The target is a GGDEF domain-containing protein from Acinetobacter: MVSDKPGTVHQFQYDSLTQLPNRHYFYETLFKLYNGSTTSAAVLFLDINNFNQINNQFGHLIGDEILRDSSHCLIDILPEHAFVSRLGGDEFAVILTGSYTQAELENFCEKIHNCYAATFTYEQQQVSLNVSIGVALTEYAKTPENLIADVDRAMLKAKRDKIKWYISPQSNIDFLTSLNGGDSYC

The starting design is a 69-residue minibinder: SVESDRRRLQQIIRELPAFEPSVEERVKNSKASPEEKAAQAKKDAALISMYKVDVGLHAQRLDDAIAAQ

Predicted complex (target, then binder):
């Protein structure tokens, strides 16, 4: 009865709650971008800042429905080629293959933020989500490990500074170089 | 928070790829050329490396959360 393929591959690569690609599939996709493809990409990390509060207020079953609804929202607003994944808990990741201007990246981030901030209705109560978004470009990171670090730091910077998104510069060295060489304090 | 960051770190550690290959993967691997086996090993090593980076990043988040209490 063991099928040669379908069920085992699906479970191994997909998140059971949302049916999105899981963390493992996300890493496989990054590996392919760095080791077999010449295609540039933007990578986004998303974190739902108020998700613990939602679970505390409404319980885990409604929290799970919110995660499912947020996954549908991401798929609906992003281009068809977007690779949308759930890394676990309240964390999502997006891969957008191609080259994008800063304005295009900001537009994607604004769409995502507005999608999560839009009111979800559960048992006649309206819920809005607050997300922090980090962005990093594969062109600015030599390895997938460096990319993961860059996008994670960008997301945490957005969270810490209470801004909607932050786009990682060419490296953390660019922050230091900007502070040291581009002195415009006065 | 400390508790949220602890749960995230524990989750990533549990997800580390350390379990036996599926039946489907064993069948595929039994027919793999030396070149295909080397490519799979490179991929596996890279995935493990990405997991380790993520563990380190989340451990740092946890340390930062503890220090901020």
């Amino acid at each position: 009865m063991v099928s040669d393929k379908p069920g085992t591959v699906h479970q191994f690569q997909y998140d059971s709650l949302t049916q999105l690609p899981n963390r493992h599939y996300f890493y496989e996709t990054l590996f392919k971008l760095y080791n077999g493809s010449t295609t540039s990409a933007a990578v986004l990390f998303l974190d739902i800042n108020n998700f613990n509060q939602i679970n505390n207020q409404f319980g885990h079953l409604i929290g799970d429905e919110i995660l499912r609804d947020s996954s549908h929202c991401l798929i609906d607003i992003l281009p068809e080629h977007a690779f949308v994944s759930r890394l676990g808990g309240d964390e999502f990741a997006v891969i957008l293959t191609g080259s994008y201007t800063q304005a295009e990246l900001e537009n994607f981030c604004e769409k995502i933020h507005n999608c999560y901030a839009a009111t979800f209705t559960y048992e006649q109560q309206q819920v809005s989500l607050n997300v922090s978004i980090g962005v990093a470009l594969t062109e600015y990171a030599k390895t997938p490990e460096n990319l993961i670090a860059d996008v994670d730091r960008a997301m945490l910077k957005a969270k810490r500074d209470k801004i909607k998104w932050y786009i990682s510069p060419q490296s953390n060295i660019d922050f230091l170089t900007s502070l040291n060489g581009g002195d415009s304090y006065c | 928070s400390v508790e949220s960051d602890r749960r995230r770190l524990q989750q990533i550690i549990r997800e580390l790829p350390a379990f036996e290959p599926s039946v489907e993967e064993r069948v595929k691997n039994s027919k793999a050329s030396p070149e295909e086996k080397a490519a799979q090993a490179k991929k596996d090593a890279a995935l493990i490396s990405m997991y380790k980076v993520d563990v380190g990043l989340h451990a740092q988040r946890l340390d930062d959360a503890i220090a901020a209490q």

The site centers on a largely hydrophobic surface formed by target Y27, L30, F31, P144 and I148, bordered by the target's basic R23 and acidic E28, E91, E145 and D152. The binder lays its second helix across this surface, while its first helix reaches target R23, N52 and the acidic cluster of D47, D90 and E91. The structures and binding effects described here, however plausible, are computed predictions rather than measurements.

Each variant is built on the template, the best design so far, and compared with it. Residues belong to the binder unless marked as the target's.

When R8K, Q11M and A46R are modeled together, the complex is strongly destabilized. K8 keeps the salt bridges to the target's acidic cluster, but M11 only grazes target G88, where glutamine packed. R46 still rests on target F31, while nearby K42 loses its hold on target F31 and N35. The larger side chain may crowd its neighbors, although no substitution is tested alone.

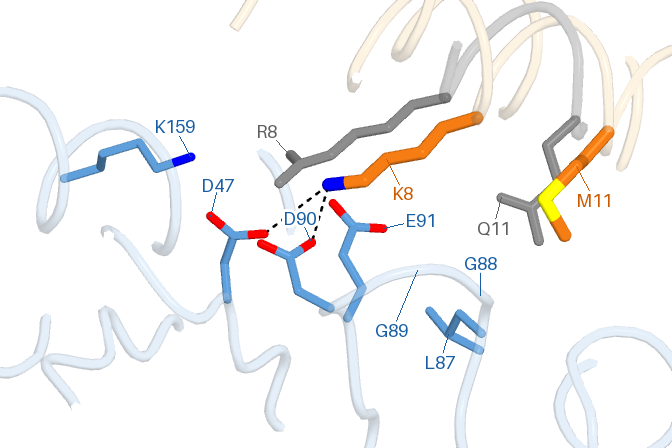
R8K and Q11M near target D47, G88, D90 and E91, with old side chains gray, new ones orange and target residues blue. Only one of the repeated predictions is pictured each time, with dashes for its possible hydrogen bonds; the text follows the consensus of the predictions, so the two can differ.

With L47K, Y51W and R61Y, the binder is predicted to fall far short of the template. No reliable pose emerges, so only the old contacts offer clues. L47 and Y51 both pack against target Y27, and R61 pairs with target E91 and D152. Adding charge and bulk to that packing while removing the arginine's charge could spoil the fit.

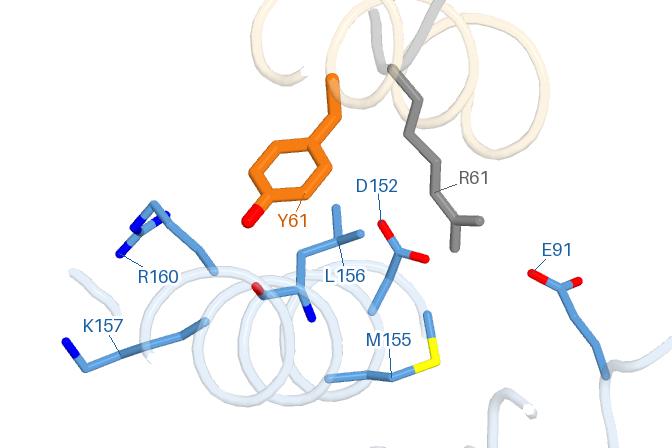
R61Y, with the variant laid onto the template's pose, near target E91, D152 and L156.

The modeled complex suggests that R8H, E15V and R61K greatly loosen binding. H8 makes hydrogen bonds to target D90 and E91 in place of salt bridges, and V15 gives up the pairing with target R23. K61 holds target D152 but loses target E91 and L156, perhaps because lysine lacks arginine's reach and broad charged tip.

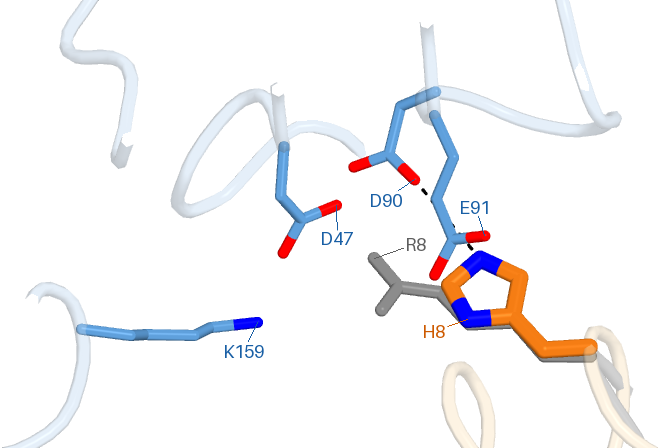
R8H beside target D47, D90, E91 and K159.

When E24P and Y51R are modeled, the complex is destabilized. Tyrosine 51 lies against target R23 and Y27, whereas arginine only brushes the latter and may be repelled by the former. Position 24 makes no lasting target contact, but a proline there could distort the first helix.

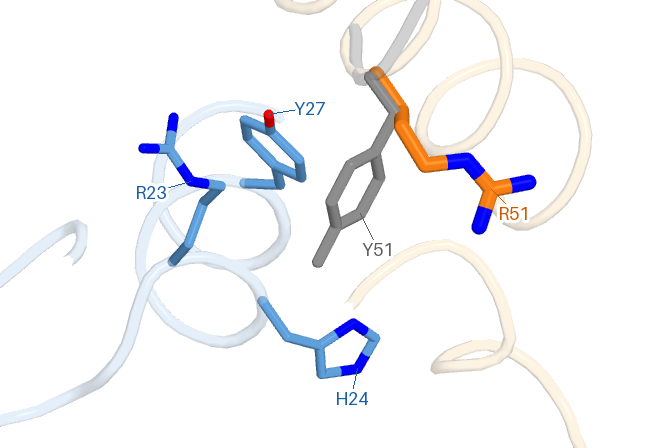
Y51R beside target R23, H24 and Y27.

Carrying R26S and D54S, the binder is predicted to outperform the template. S54 keeps the hydrogen bond to target Y27 and gives up the salt bridge to target R23, and R7 loses its bond to target N52. Position 26 has no steady partner in either form. A small neutral side chain may cost less than aspartate to withdraw from water, though either substitution could be responsible. Both enter the template.

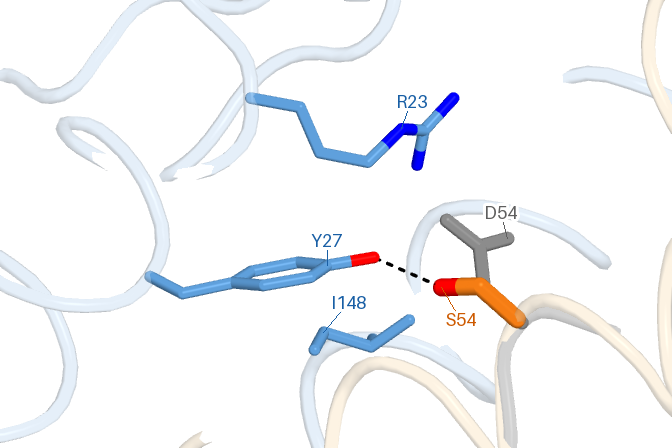
D54S among target R23, Y27 and I148.

The model suggests that S1A, K43R and R61K loosen binding considerably. The binder shifts, position 1 loses a faint contact with target N52, and R43 only skims target F31, without lysine's salt bridge to target E28. K61 again loses target E91 and L156, which points tentatively to a need for arginine here.

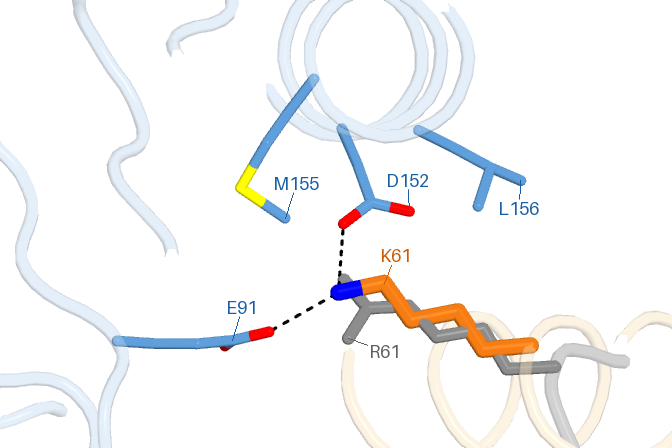
R61K near target E91, D152, M155 and L156.

When I12T, P17A and Q60R are modeled, the complex is stabilized. The contacts explain little: T12 touches target R23 more lightly than isoleucine did, and positions 17 and 60 have no steady partners, though L47 now reaches target F31. Replacing proline with helix-favoring alanine may steady the first helix. All three substitutions are carried forward.

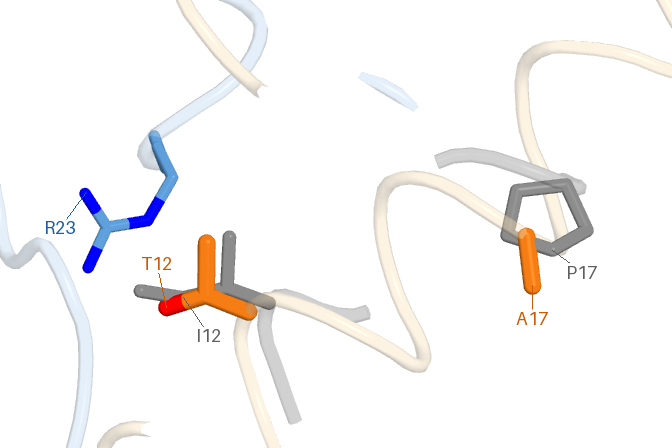
I12T and P17A, shown with target R23.

Assessed with R8Q, P21A and V55I, the binder is expected to surpass the template. Q8 trades arginine's salt bridges to the acidic cluster for a hydrogen bond to target E91, so those bridges appear dispensable. T12 settles against target R23, while K42 leaves target F31. Positions 21 and 55 do not engage the target, but removing another helical proline may help. This variant becomes the template.

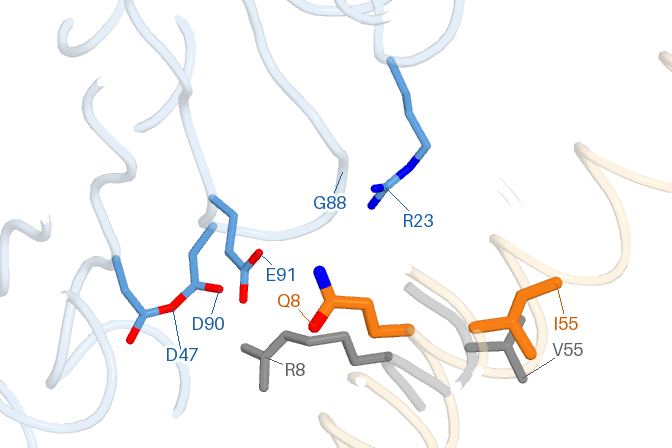
R8Q and V55I, shown with target R23, D47, D90 and E91.

The modeled complex suggests that S1E, T12I and M50L leave binding about the same. L50 retains target Y27, P144 and I148, loses target L30 and F31, and adds target E145, so another aliphatic side chain seems acceptable. I12 packs against target R23 as threonine does, while positions 1 and 8 lose their hydrogen bonds. The template stays.

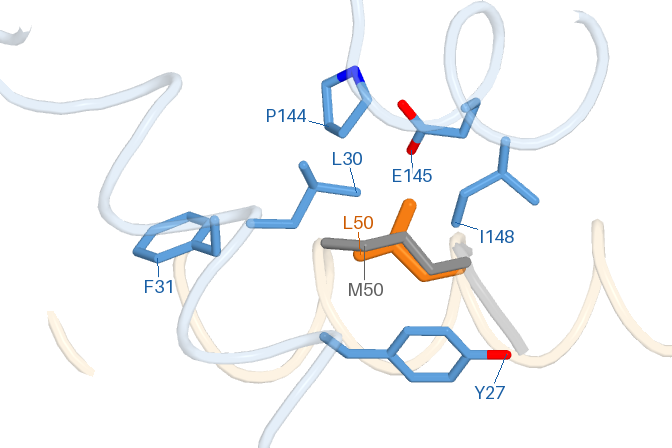
M50L among target Y27, L30, F31, P144, E145 and I148.

Modeling F19W, Y51N and R60I sharply destabilizes the complex. In the template, F19 packs against target H24 and Y51 hydrogen-bonds to it. Now the pose shifts, W19 hardly meets that histidine, and N51 keeps only target Y27. Position 60 remains without a partner. Asparagine is probably too short to span the surface that tyrosine covers.

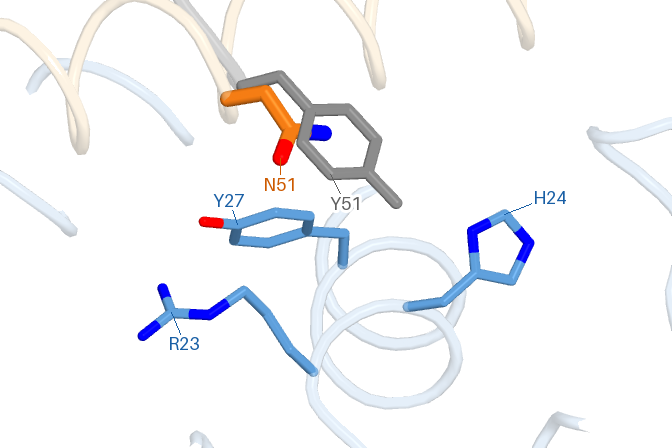
Y51N beside target R23, H24 and Y27.

With A18V, S26G and S54Q, the binder is predicted to perform like the template, which is retained. Position 54 switches its hydrogen bond from target Y27 to target R23, suggesting room for a longer neutral polar side chain. Positions 18 and 26 have no stable target contact before or after.

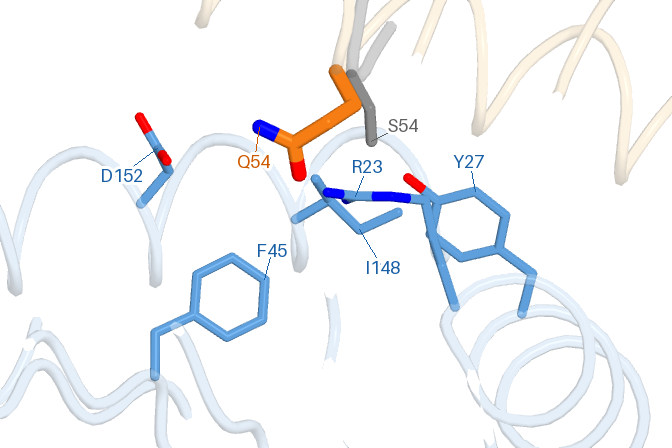
S54Q near target R23, Y27, F45, I148 and D152.

The model indicates that F19H, S54E and D64E greatly weaken binding. H19 still packs against target H24, and position 64 stays out of contact. E54 keeps the hydrogen bond to target Y27 and gains a salt bridge to target R23, but it also sits close to the negative target E91. Read alongside D54S, this suggests that an acid here costs more than its salt bridge repays, though F19H may contribute.

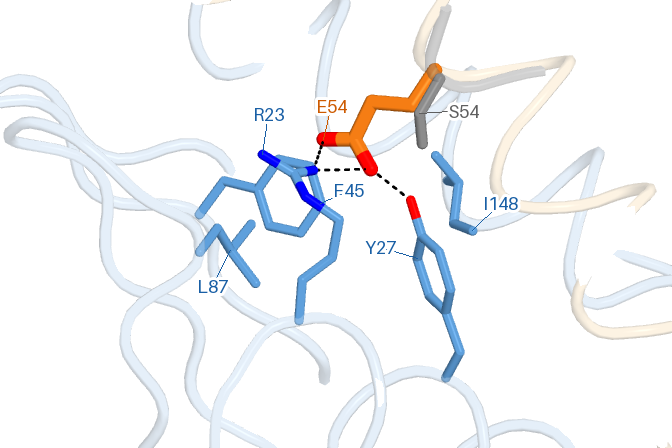
S54E near target R23, Y27, F45, L87 and I148.

When S22V and K43R are modeled, the complex is essentially unaffected, and neither is kept. Position 22 does not engage the target. R43 reproduces lysine's packing against target E28 and F31, along with its salt bridge. Either long basic residue seems to serve, so K43R alone is unlikely to explain the earlier loss with S1A and R61K.

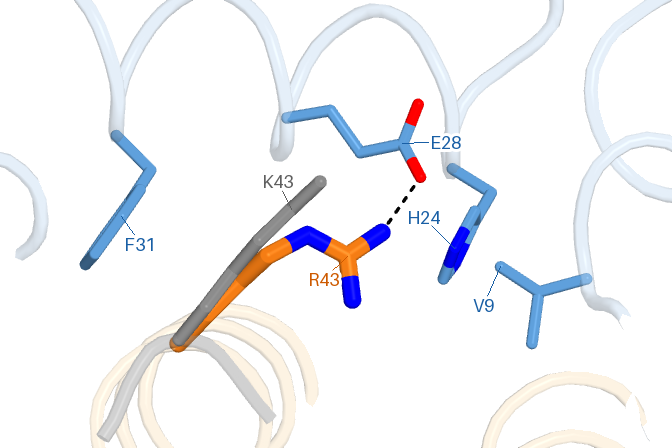
K43R beside target V9, H24, E28 and F31.

Assessed with E15R, S49T and V53H, the binder is predicted to underperform the template. Reversing the charge at position 15 removes the salt bridge to target R23, leaving glancing contacts with target Q11 and N22. T49 still packs against target E145 but lacks serine's hydrogen bond. H53 adds target A149 to valine's contact with target E145, yet this and gains elsewhere apparently do not compensate.

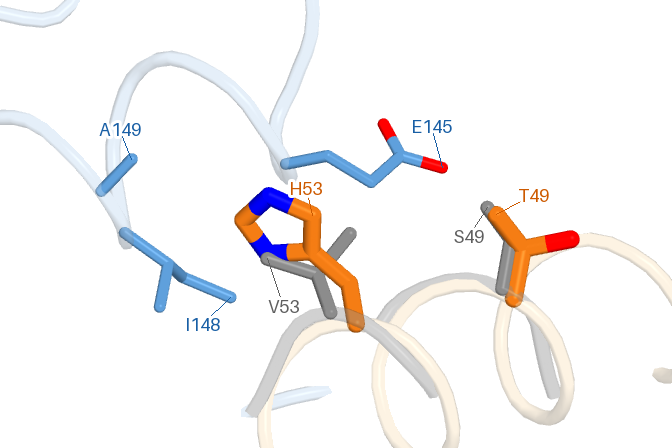
V53H and S49T near target E145, I148 and A149.

Modeling suggests that M50F, Y51D and S54P loosen binding severely. The binder cannot be placed with confidence, so the new contacts are unknown. All three original residues meet target Y27. A rigid ring replacing flexible methionine, an acid replacing an aromatic, and a proline within the second helix could each disrupt this patch.

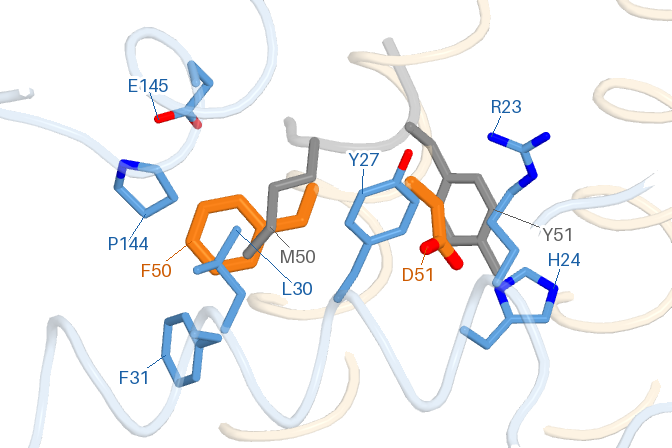
M50F and Y51D, shown with target R23, H24, Y27, L30, F31 and P144.

When E15A, S26Y and A46K are modeled, the complex is about as stable as before, and the template stands. In a shifted pose, K46 keeps alanine's contact with target F31, reaches target P144 and pairs with target E145, while the previously free position 26 meets target K5 and P6. These gains may offset the lost salt bridge between E15 and target R23.

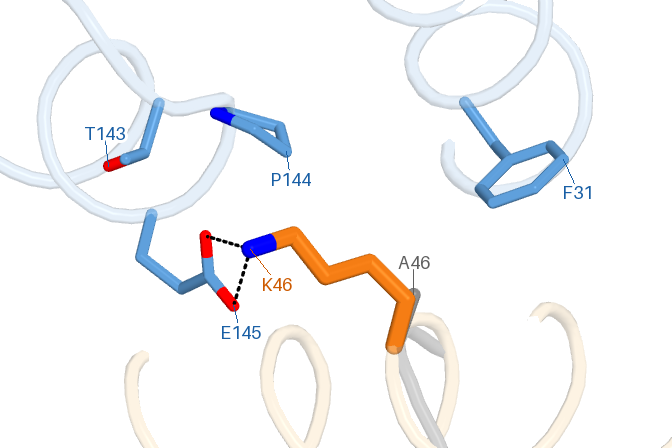
A46K beside target F31, T143, P144 and E145.

The best design overall, predicted to bind far better than the start, carries R8Q, I12T, P17A, P21A, R26S, D54S, V55I and Q60R: SVESDRRQLQQTIRELAAFEASVEESVKNSKASPEEKAAQAKKDAALISMYKVSIGLHARRLDDAIAAQ

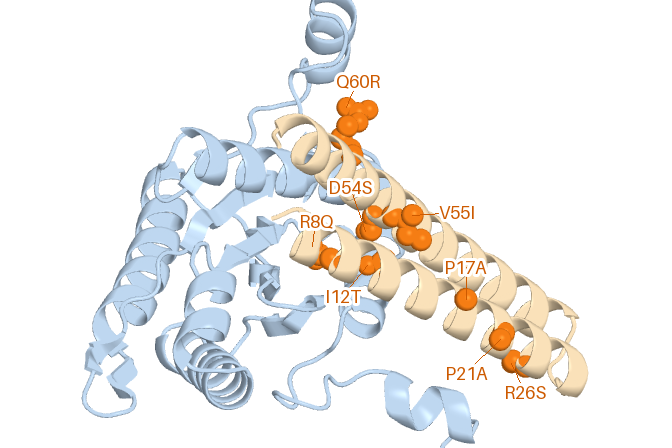
The final complex, with the target pale blue, the binder pale orange and side chains that differ from the start as orange spheres.

For this target, the predictions favor a second helix with a hydrophobic face: A46, L47 and methionine or leucine at 50 over the target's Y27 and F31 patch, Y51 against target R23, H24 and Y27, and L57 against target I148 and A149. Around that face, they favor lysine or arginine at 43 for target E28, serine at 49 for target E145, a neutral polar residue at 54, and arginine at 61 for target E91 and D152. On the first helix, they favor Q8 near target E91, E15 near target R23 and F19 against target H24.

The predictions argue against replacing Y51 or R61, placing an acid at 54, or putting prolines within the helices, and they do not reward every salt bridge. Because the substitutions are always tested in groups, each single-position preference remains an inference.